Researcher: What surface of the target does the binder cover?

Modeller: It covers strands bearing acidic and hydrophobic side chains, plus a neighbouring helix, on a DUF4911 domain-containing protein from Actinomycetota. All structures and binding outcomes here are computed predictions, not measurements.

Researcher: The target sequence is: MPDRTTYEIVIRGRPSARLLRPLLDDFTFEHHDDGTTGLIGPVTDTAHLHGLLAHLASVNAEVISIAPLTDQSDHRPRSATP

The starting antibody Fv, numbered sequentially along each chain, is: VH: QVQLVQSGAEVKKPGSSVKVSCKASGYTSNIYAISWVRQAPGQGLEYLGIIYVYSGRTNYNEKFKGRVTITADKSTSTAYMELSSLRSEDTAVYYCARRYLPKSSPDYGMEVWGQGTMVTVSS VL: DVVMTQSPLSLPVTLGQPASISCRSSQSLLDNLDITQLYWFQQRPGQSPRRLIYKVSNRDSGVPDRFSGSGSGTDFTLKISRVEAEDVGVYYCMQAVQFPYTFGQGTKLEIK

Here is the predicted structure of the unmutated complex.
């Protein structure tokens, strides 16, 4: 299935969009109270994710966390209807 | 199709706290954020803060830091805003508004609003 | 904080005539991704705000095409080509380039 998966990539600080934009046109920037920045957007495949991370590394962005965001992360209530 | 349903009106005394709920229905994804905005009688709109439901991360308007706490419960699709040390100036209608995050282009949201919750602080 | 200034604050308009609302920001609303983060909301009497326009000029679903937004940098305009009775209410601009997001004072549109 050719589905995009939404990812959250959290980086330290508030990096310049000029350095990030070539790979992150589809991403939203969110500045957090703790001084980190969330980058939220679609990732089409593993190669796309690795390209984003390589770009972040090339501009010295410090990645704190990377997580896919899924609607079906609930592990426990099998009988529950959403 | 998505609706935000807020808890009912509250009458509070100065110095107390209020907690307003905002339940998202018609859409069960946790990939959204909930903003809180208030409107004093006859006045404009004032942004309080935001919670990113999937992570629990928040950002607060500095004006309200120390008095506002925003939380969310992913299992019930409900966000909460608690305002403490209430003053008469806090009398307002409190709105929640949703930002849907799985988008191909950055958009800072508030495309769906709750019905509002009147909070009256009277001595 | 970014200051958003609307004019006029009161806008009486004859049915069927155009209306124009100005919004000015204290700094550029171009964000780190070269997207201008300016939004318009309508609040009809007794109702919650409703988003009309996102990112300067994009109409939300269900918003009549008589509403249009324009502008760049620090100067923005909401236009209604032909005012209808249902357009009565208060209109707010909002910036989303710098947290906290801030609103203009509101423009109350009334039918003469």

What holds them together?

Modeller: Heavy Tyr52 and Arg99 engage target Glu30, heavy Tyr54 hydrogen-bonds to target Glu8, and light Asp34 forms a salt bridge with target Arg21. Each trial edits the incumbent, the best design so far.

Researcher: Is the variant with light Asn32 to Trp in CDR-L1 and light Phe99 to Tyr in CDR-L3 predicted to bind worse?

Modeller: No, better, and it becomes the incumbent. The asparagine rests against target Ala17, while the tryptophan also reaches Leu24 and Phe29 in a shifted pose. The tyrosine only grazes target His31. A large ring covering hydrophobic surface probably helps, though neither edit is tested alone.

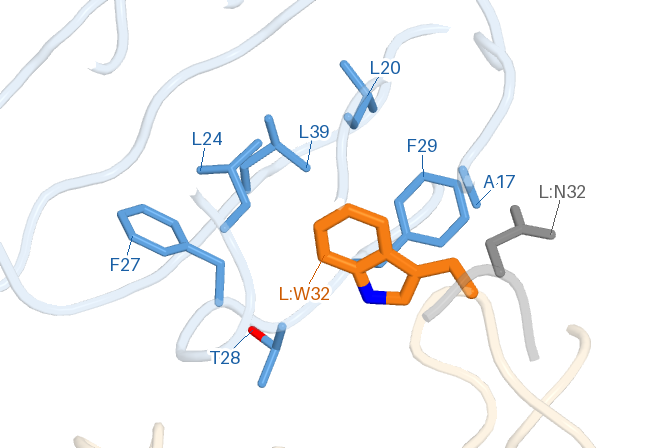
Light Asn32 to Trp, with the old side chain gray, the new one orange, and target residues including Ala17, Leu24 and Phe29 blue. Here and below, any dashes link polar atoms that lie close in one sampled model; the text follows the consensus of the predictions, so the two can differ.

Researcher: Do heavy Ser104 to Asn in CDR-H3 and light Ala96 to Gly in CDR-L3 give a stronger predicted binder?

Modeller: No, it does about as well, so the incumbent stays. The serine brushes target Asp26, and the asparagine adds only a glancing contact with Arg4. Light position 96 makes no lasting contact either way.

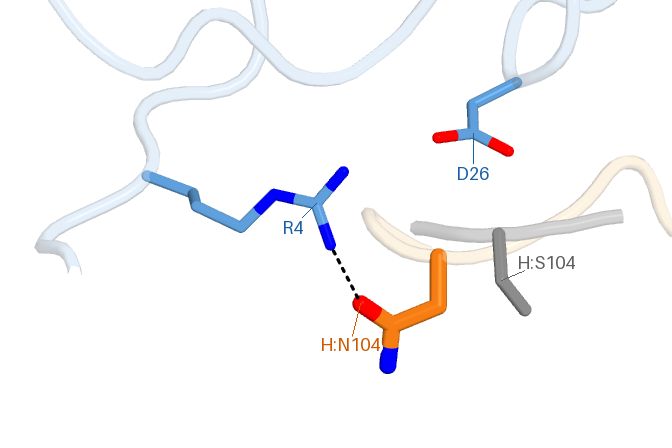
Heavy Ser104 to Asn beside target Arg4 and Asp26.

Researcher: Do heavy Asn59 to Tyr in CDR-H2 and light Leu33 to Tyr in CDR-L1 strengthen the modelled hold?

Modeller: No, it gets far weaker. The asparagine hydrogen-bonds with target His31 and Asp33, and the leucine lies against Arg21 and Asp25. Bulkier rings may not fit, but the variant cannot be placed reliably enough to tell.

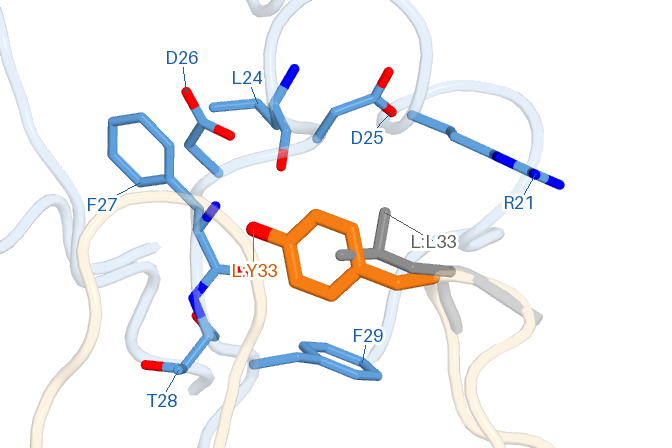
Light Leu33 to Tyr, laid onto the earlier pose, near target Arg21, Asp25 and Phe29.

Researcher: With heavy Ser55 to Thr in CDR-H2 and heavy Asp107 to Pro in CDR-H3, is binding expected to be worse?

Modeller: Yes, worse. The serine only skims target Glu8, and the aspartate target Thr28. Proline might constrain the loop unfavorably, but the new pose is too uncertain to explain the loss.

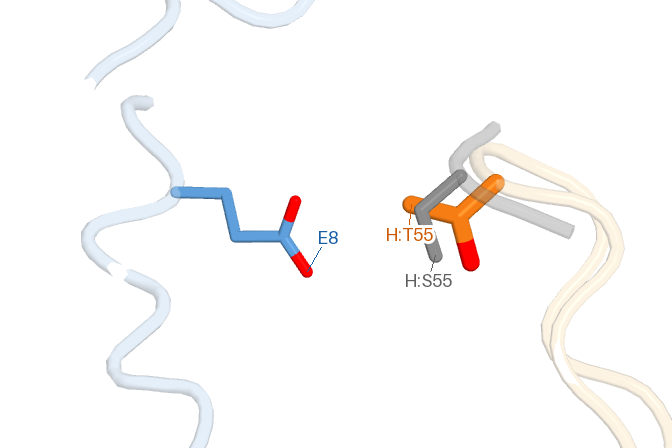
Heavy Ser55 to Thr beside target Glu8.

Researcher: Is the variant with heavy Pro102 to Leu and Ser104 to Asn, both in CDR-H3, a stronger binder?

Modeller: Yes, it is predicted to be far stronger and becomes the incumbent. The proline has no stable contact, whereas the leucine settles against target Thr6 and Leu69. The asparagine stays peripheral. As the pose shifts, heavy Tyr54 gains a hydrogen bond to target Glu8, and heavy Arg99 to target Thr28. Since the asparagine brings no gain in its earlier pairing, the leucine's hydrophobic contact or freer backbone is the likelier cause.

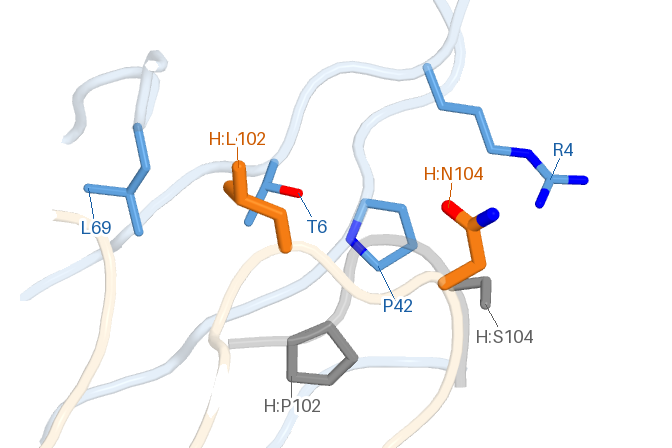
Heavy Pro102 to Leu and Ser104 to Asn near target Arg4, Thr6, Pro42 and Leu69, with the old binder laid onto the new pose.

Researcher: Do heavy Leu102 to Arg and Pro106 to Glu, in the same loop, strengthen the hold?

Modeller: No, predicted binding gets far weaker. The leucine's contacts with target Thr6 and Leu69 go, as do the proline's with Asp26 and Phe27. In a shifted pose, the replacements make backbone-mediated hydrogen bonds with target Thr28 and Phe29, apparently a poor exchange for nonpolar packing.

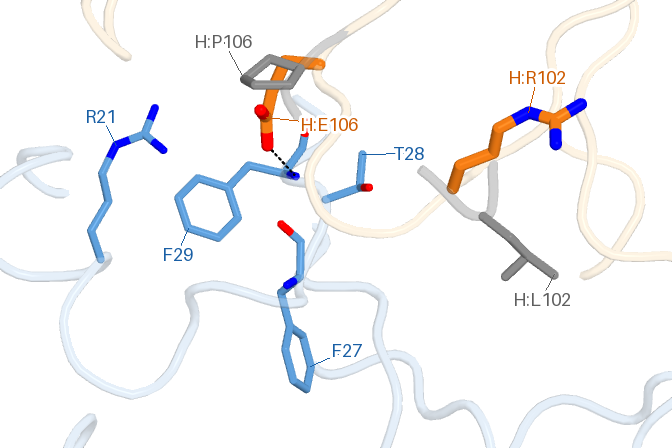
Heavy Leu102 to Arg and Pro106 to Glu near target Phe27, Thr28 and Phe29, with the old binder laid onto the new pose.

Researcher: Are heavy Ser29 to Lys in CDR-H1 and heavy Leu101 to Thr in CDR-H3 expected to worsen binding?

Modeller: No, it is about equal, and the incumbent stays. Serine and lysine both graze target Asp71. Threonine loosens the leucine's contact with target Ile40, perhaps offset by gains such as heavy Tyr32 against target Leu69.

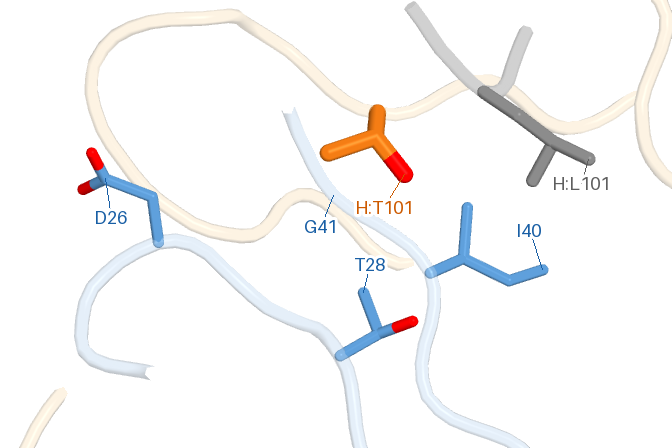
Heavy Leu101 to Thr near target Ile40 and Gly41, with the old binder laid onto the new pose.

Researcher: Do heavy Leu102 to Tyr and Asp107 to Pro make a stronger binder?

Modeller: No, a far weaker one in the predictions. The tyrosine merely brushes target Thr6 and loses Leu69, the proline loses the aspartate's faint contact with Thr28, and the pose moves. The ring may fit poorly, but the proline also appears in an earlier loss, so either could be responsible.

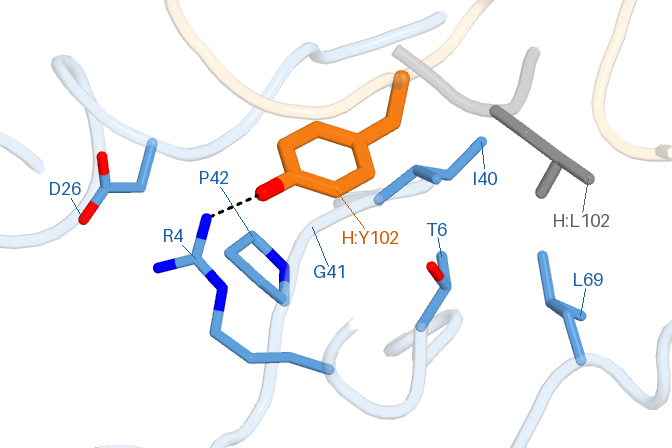
Heavy Leu102 to Tyr near target Thr6, Ile40 and Leu69.

Researcher: Do heavy Ser29 to His and Asn30 to Leu in CDR-H1, with heavy Tyr54 to Phe in CDR-H2, tighten the modelled hold?

Modeller: No, it stays roughly level, and none is kept. The histidine lies closer against target Asp71, while heavy position 30 remains unengaged. Phenylalanine loses the hydrogen bond to target Glu8 but still meets Leu69, suggesting that the hydroxyl is dispensable.

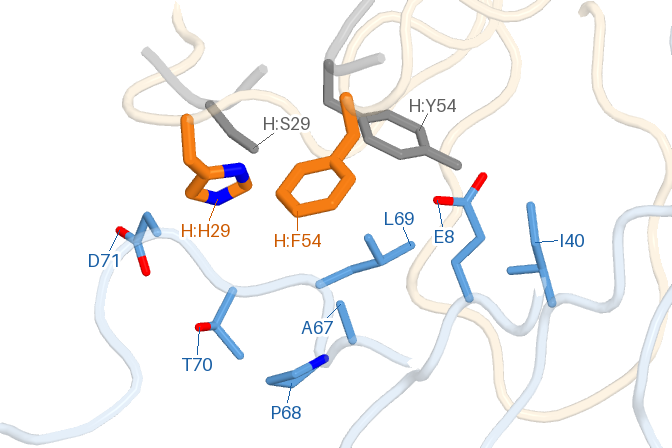
Heavy Tyr54 to Phe and Ser29 to His near target Glu8, Leu69 and Asp71.

Researcher: Is the variant with heavy Pro106 to Glu and light Trp32 to Arg predicted to bind worse?

Modeller: Yes, worse. The tryptophan nestles among target residues including Leu20, Leu24, Phe27 and Phe29, whereas arginine engages only Arg14 in a shifted pose. The glutamate loses the proline's contacts with target Asp26 and Phe27. Charged side chains seem ill suited to replacing this packing.

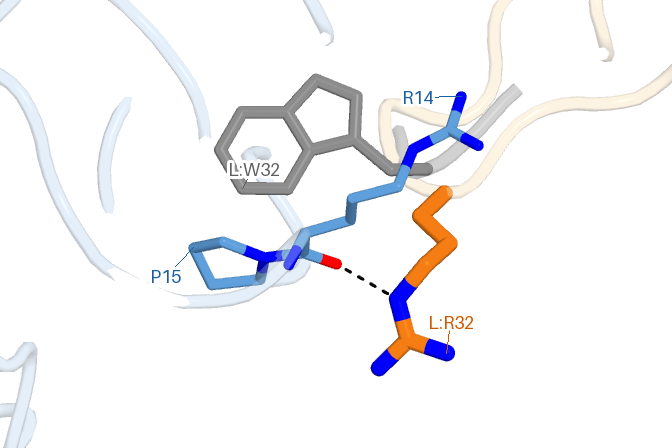
Light Trp32 to Arg near target Arg14 and Pro15, with the old binder laid onto the new pose.

Researcher: Do heavy Ala33 to Val in CDR-H1, heavy Tyr100 to Ser in CDR-H3 and light Asp34 to Glu in CDR-L1 give a stronger binder?

Modeller: Yes, it is predicted to be stronger and becomes the incumbent. The longer glutamate keeps the salt bridge with target Arg21 and also reaches Ala17. Neither heavy position has a lasting contact before or after. The pose shifts, bringing heavy Asn30 against target Thr70, Asp71 and Gln72, while heavy Thr58 loses a backbone bond with target Asp33. The gain may be indirect, and no single edit can be credited.

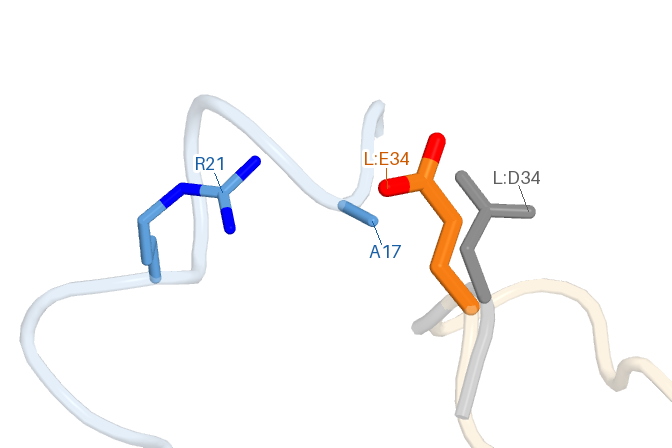
Light Asp34 to Glu near target Ala17 and Arg21, with the old binder laid onto the new pose.

Researcher: Do heavy Ser29 to His, heavy Asn30 to Leu and light Glu34 to Asp strengthen the hold?

Modeller: No, computed binding stays about where it is, and the incumbent remains. The heavy edits give up hydrogen bonds along target Thr70 through Gln72, and the light edit loses the bridge to Arg21. Heavy Lys103 gains contacts with target Asp25 and Asp26, which may compensate, or the lost bonds may contribute little.

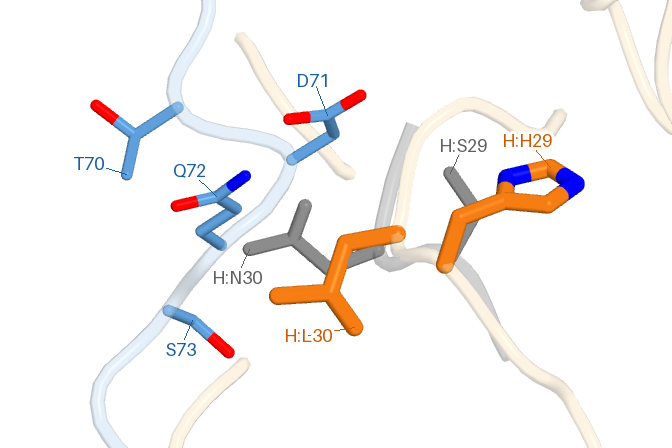
Heavy Asn30 to Leu and Ser29 to His beside target Thr70, Asp71 and Gln72.

Researcher: With heavy Tyr27 to Phe in CDR-H1, plus heavy Tyr54 to Asn and Arg57 to Lys in CDR-H2, is predicted binding worse?

Modeller: Yes, far worse. Heavy Tyr27 lies against target Ser73 and Asp74, contacts that phenylalanine does not maintain. The asparagine loses target Glu8 and scarcely reaches Leu69. Lysine preserves the arginine's contact with target His32 and salt bridge with target Asp34, so the tyrosine replacements are the likelier causes.

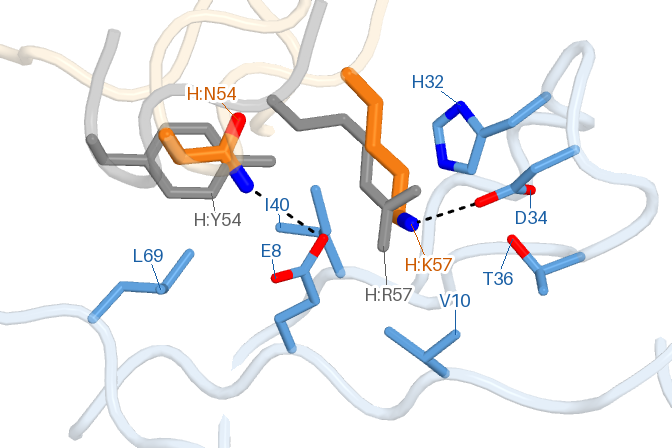
Heavy Arg57 to Lys and Tyr54 to Asn near target Glu8, His32, Asp34 and Leu69.

Researcher: Is the variant with heavy Arg57 to Lys and light Trp32 to Gln a stronger binder?

Modeller: No, it is predicted to be weaker. Lysine again keeps the salt bridge. The tryptophan now spans target Arg14, Pro15, Leu20, His31 and Thr37, while glutamine retains only Arg14. Losing the broad ring probably matters more.

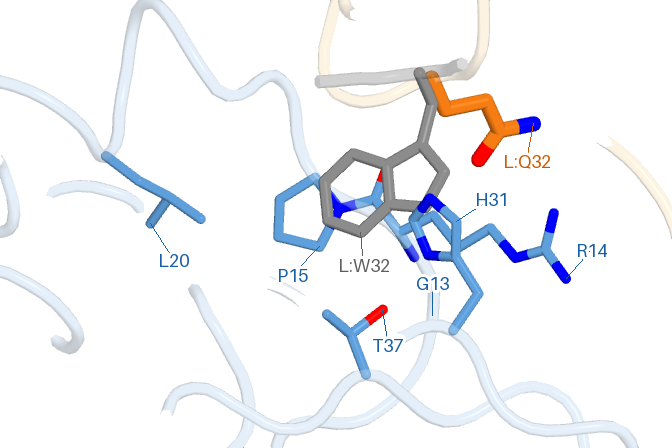
Light Trp32 to Gln near target Arg14, Pro15, Leu20 and His31.

Researcher: Do heavy Gly26 to Tyr, Tyr27 to Val and Ile31 to Phe, all in CDR-H1, strengthen the modelled hold?

Modeller: No, it gets far weaker. Heavy positions 26 and 27 both lose their backbone hydrogen bonds to target Asp74. Phenylalanine keeps the isoleucine's contacts with target Thr6 and Leu69, trading Asp71 for Thr70. Replacing the flexible glycine and its neighbour may disturb the loop's shape.

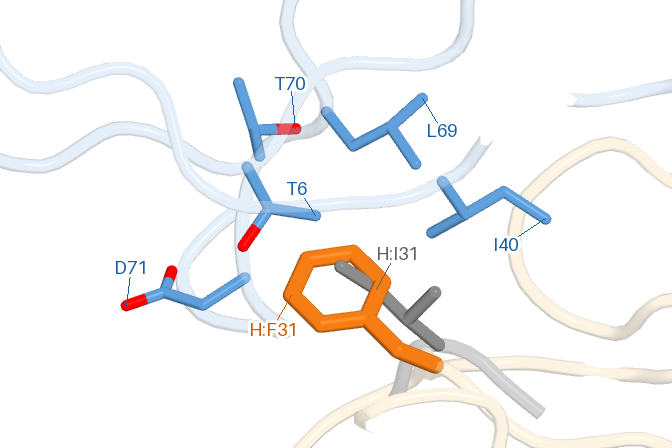
Heavy Ile31 to Phe near target Thr6, Leu69, Thr70 and Asp71.

Researcher: Are heavy Tyr27 to Asn and, in CDR-H3, heavy Arg99 to Leu expected to make binding worse?

Modeller: Yes, far worse. The edits remove the ring beside target Ser73 and Asp74 and the charge that pairs with target Glu30. Either could matter, and no dependable pose emerges to show new contacts.

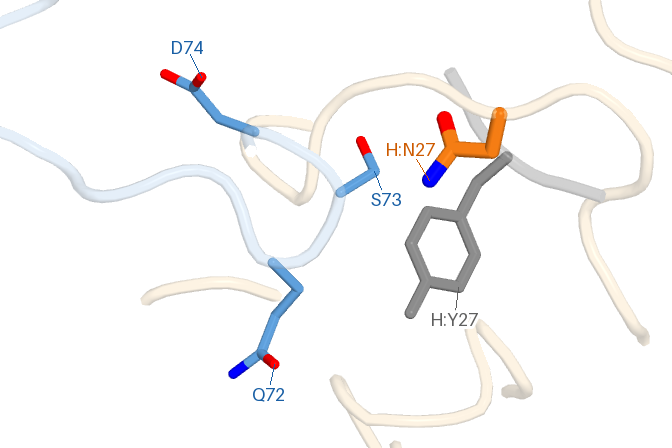
Heavy Tyr27 to Asn near target Gln72, Ser73 and Asp74.

Researcher: Do heavy Ser29 to Tyr, heavy Asn104 to His and light Trp32 to Tyr give a stronger predicted binder?

Modeller: No, a weaker one. Heavy position 29 loses its hydrogen bond to target Asp71. The light tyrosine keeps target Arg14, His31 and Thr37 but misses Pro15 and Leu20. The histidine adds hydrogen bonds with target Asp25 and Asp26, apparently too little to offset the reduced hydrophobic coverage.

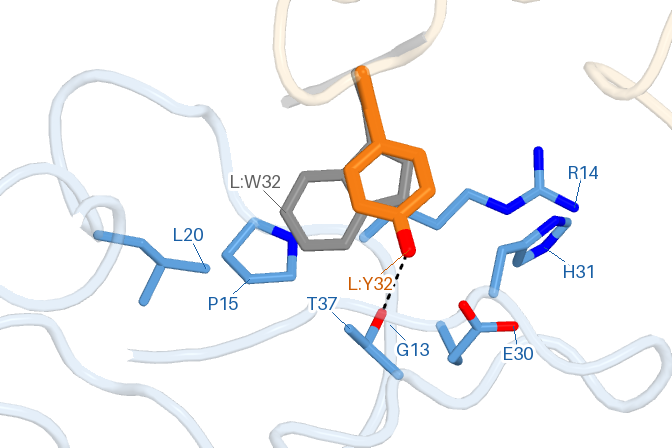
Light Trp32 to Tyr near target Pro15, Leu20, His31 and Thr37.

Researcher: Do heavy Ile31 to Ala and Tyr54 to Phe strengthen the hold?

Modeller: No, predicted binding is roughly unchanged, and the incumbent stays. Alanine gives up most of the isoleucine's contact with target Thr6, Leu69 and Asp71. Phenylalanine still rests on target Glu8 and Leu69 without the hydrogen bond, again suggesting that the ring matters more than the hydroxyl.

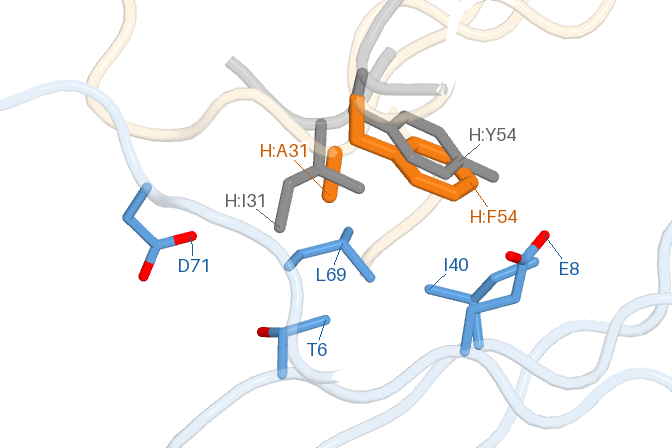
Heavy Tyr54 to Phe and Ile31 to Ala near target Thr6, Glu8, Leu69 and Asp71.

Researcher: Which design is best overall?

Modeller: The incumbent carrying light Trp32, Glu34 and Tyr99 with heavy Val33, Ser100, Leu102 and Asn104. It has a confidently modelled interface and is predicted to bind far better than the start: VH: QVQLVQSGAEVKKPGSSVKVSCKASGYTSNIYVISWVRQAPGQGLEYLGIIYVYSGRTNYNEKFKGRVTITADKSTSTAYMELSSLRSEDTAVYYCARRSLLKNSPDYGMEVWGQGTMVTVSS VL: DVVMTQSPLSLPVTLGQPASISCRSSQSLLDWLEITQLYWFQQRPGQSPRRLIYKVSNRDSGVPDRFSGSGSGTDFTLKISRVEAEDVGVYYCMQAVQYPYTFGQGTKLEIK

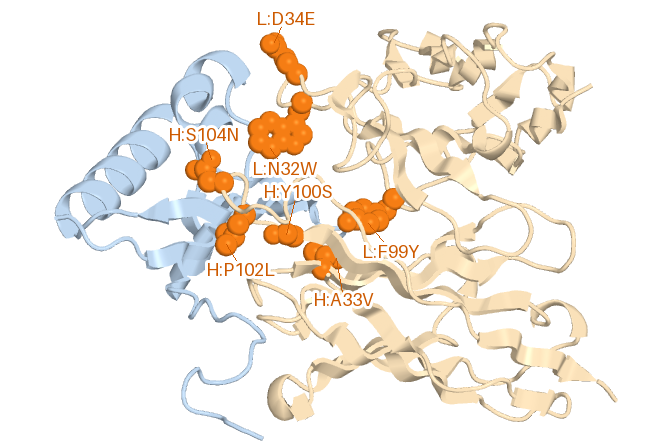
The whole final complex, with the target pale blue, the binder pale orange and side chains that differ from the start as orange spheres.

Researcher: What does this target want from a binder?

Modeller: The predictions favor tryptophan at light position 32, covering target Pro15, Leu20 and His31, and an aromatic ring at heavy position 54 against target Leu69. They also favor leucine at heavy position 102, although it is not among the final pose's main contacts.

Around these, they favor keeping heavy Gly26 and Tyr27 beside target Asp74. The best design also pairs positive charges at heavy positions 99 and 57 with target Glu30 and Asp34, respectively. Heavy positions 29, 30, 31 and 101 tolerate some change despite their contacts.

Because the edits come in groups, these preferences are inferences. The predictions argue against smaller or charged replacements for light Trp32 and, in the heavy chain, against arginine or tyrosine at 102, glutamate at 106, proline at 107 and replacing Tyr27.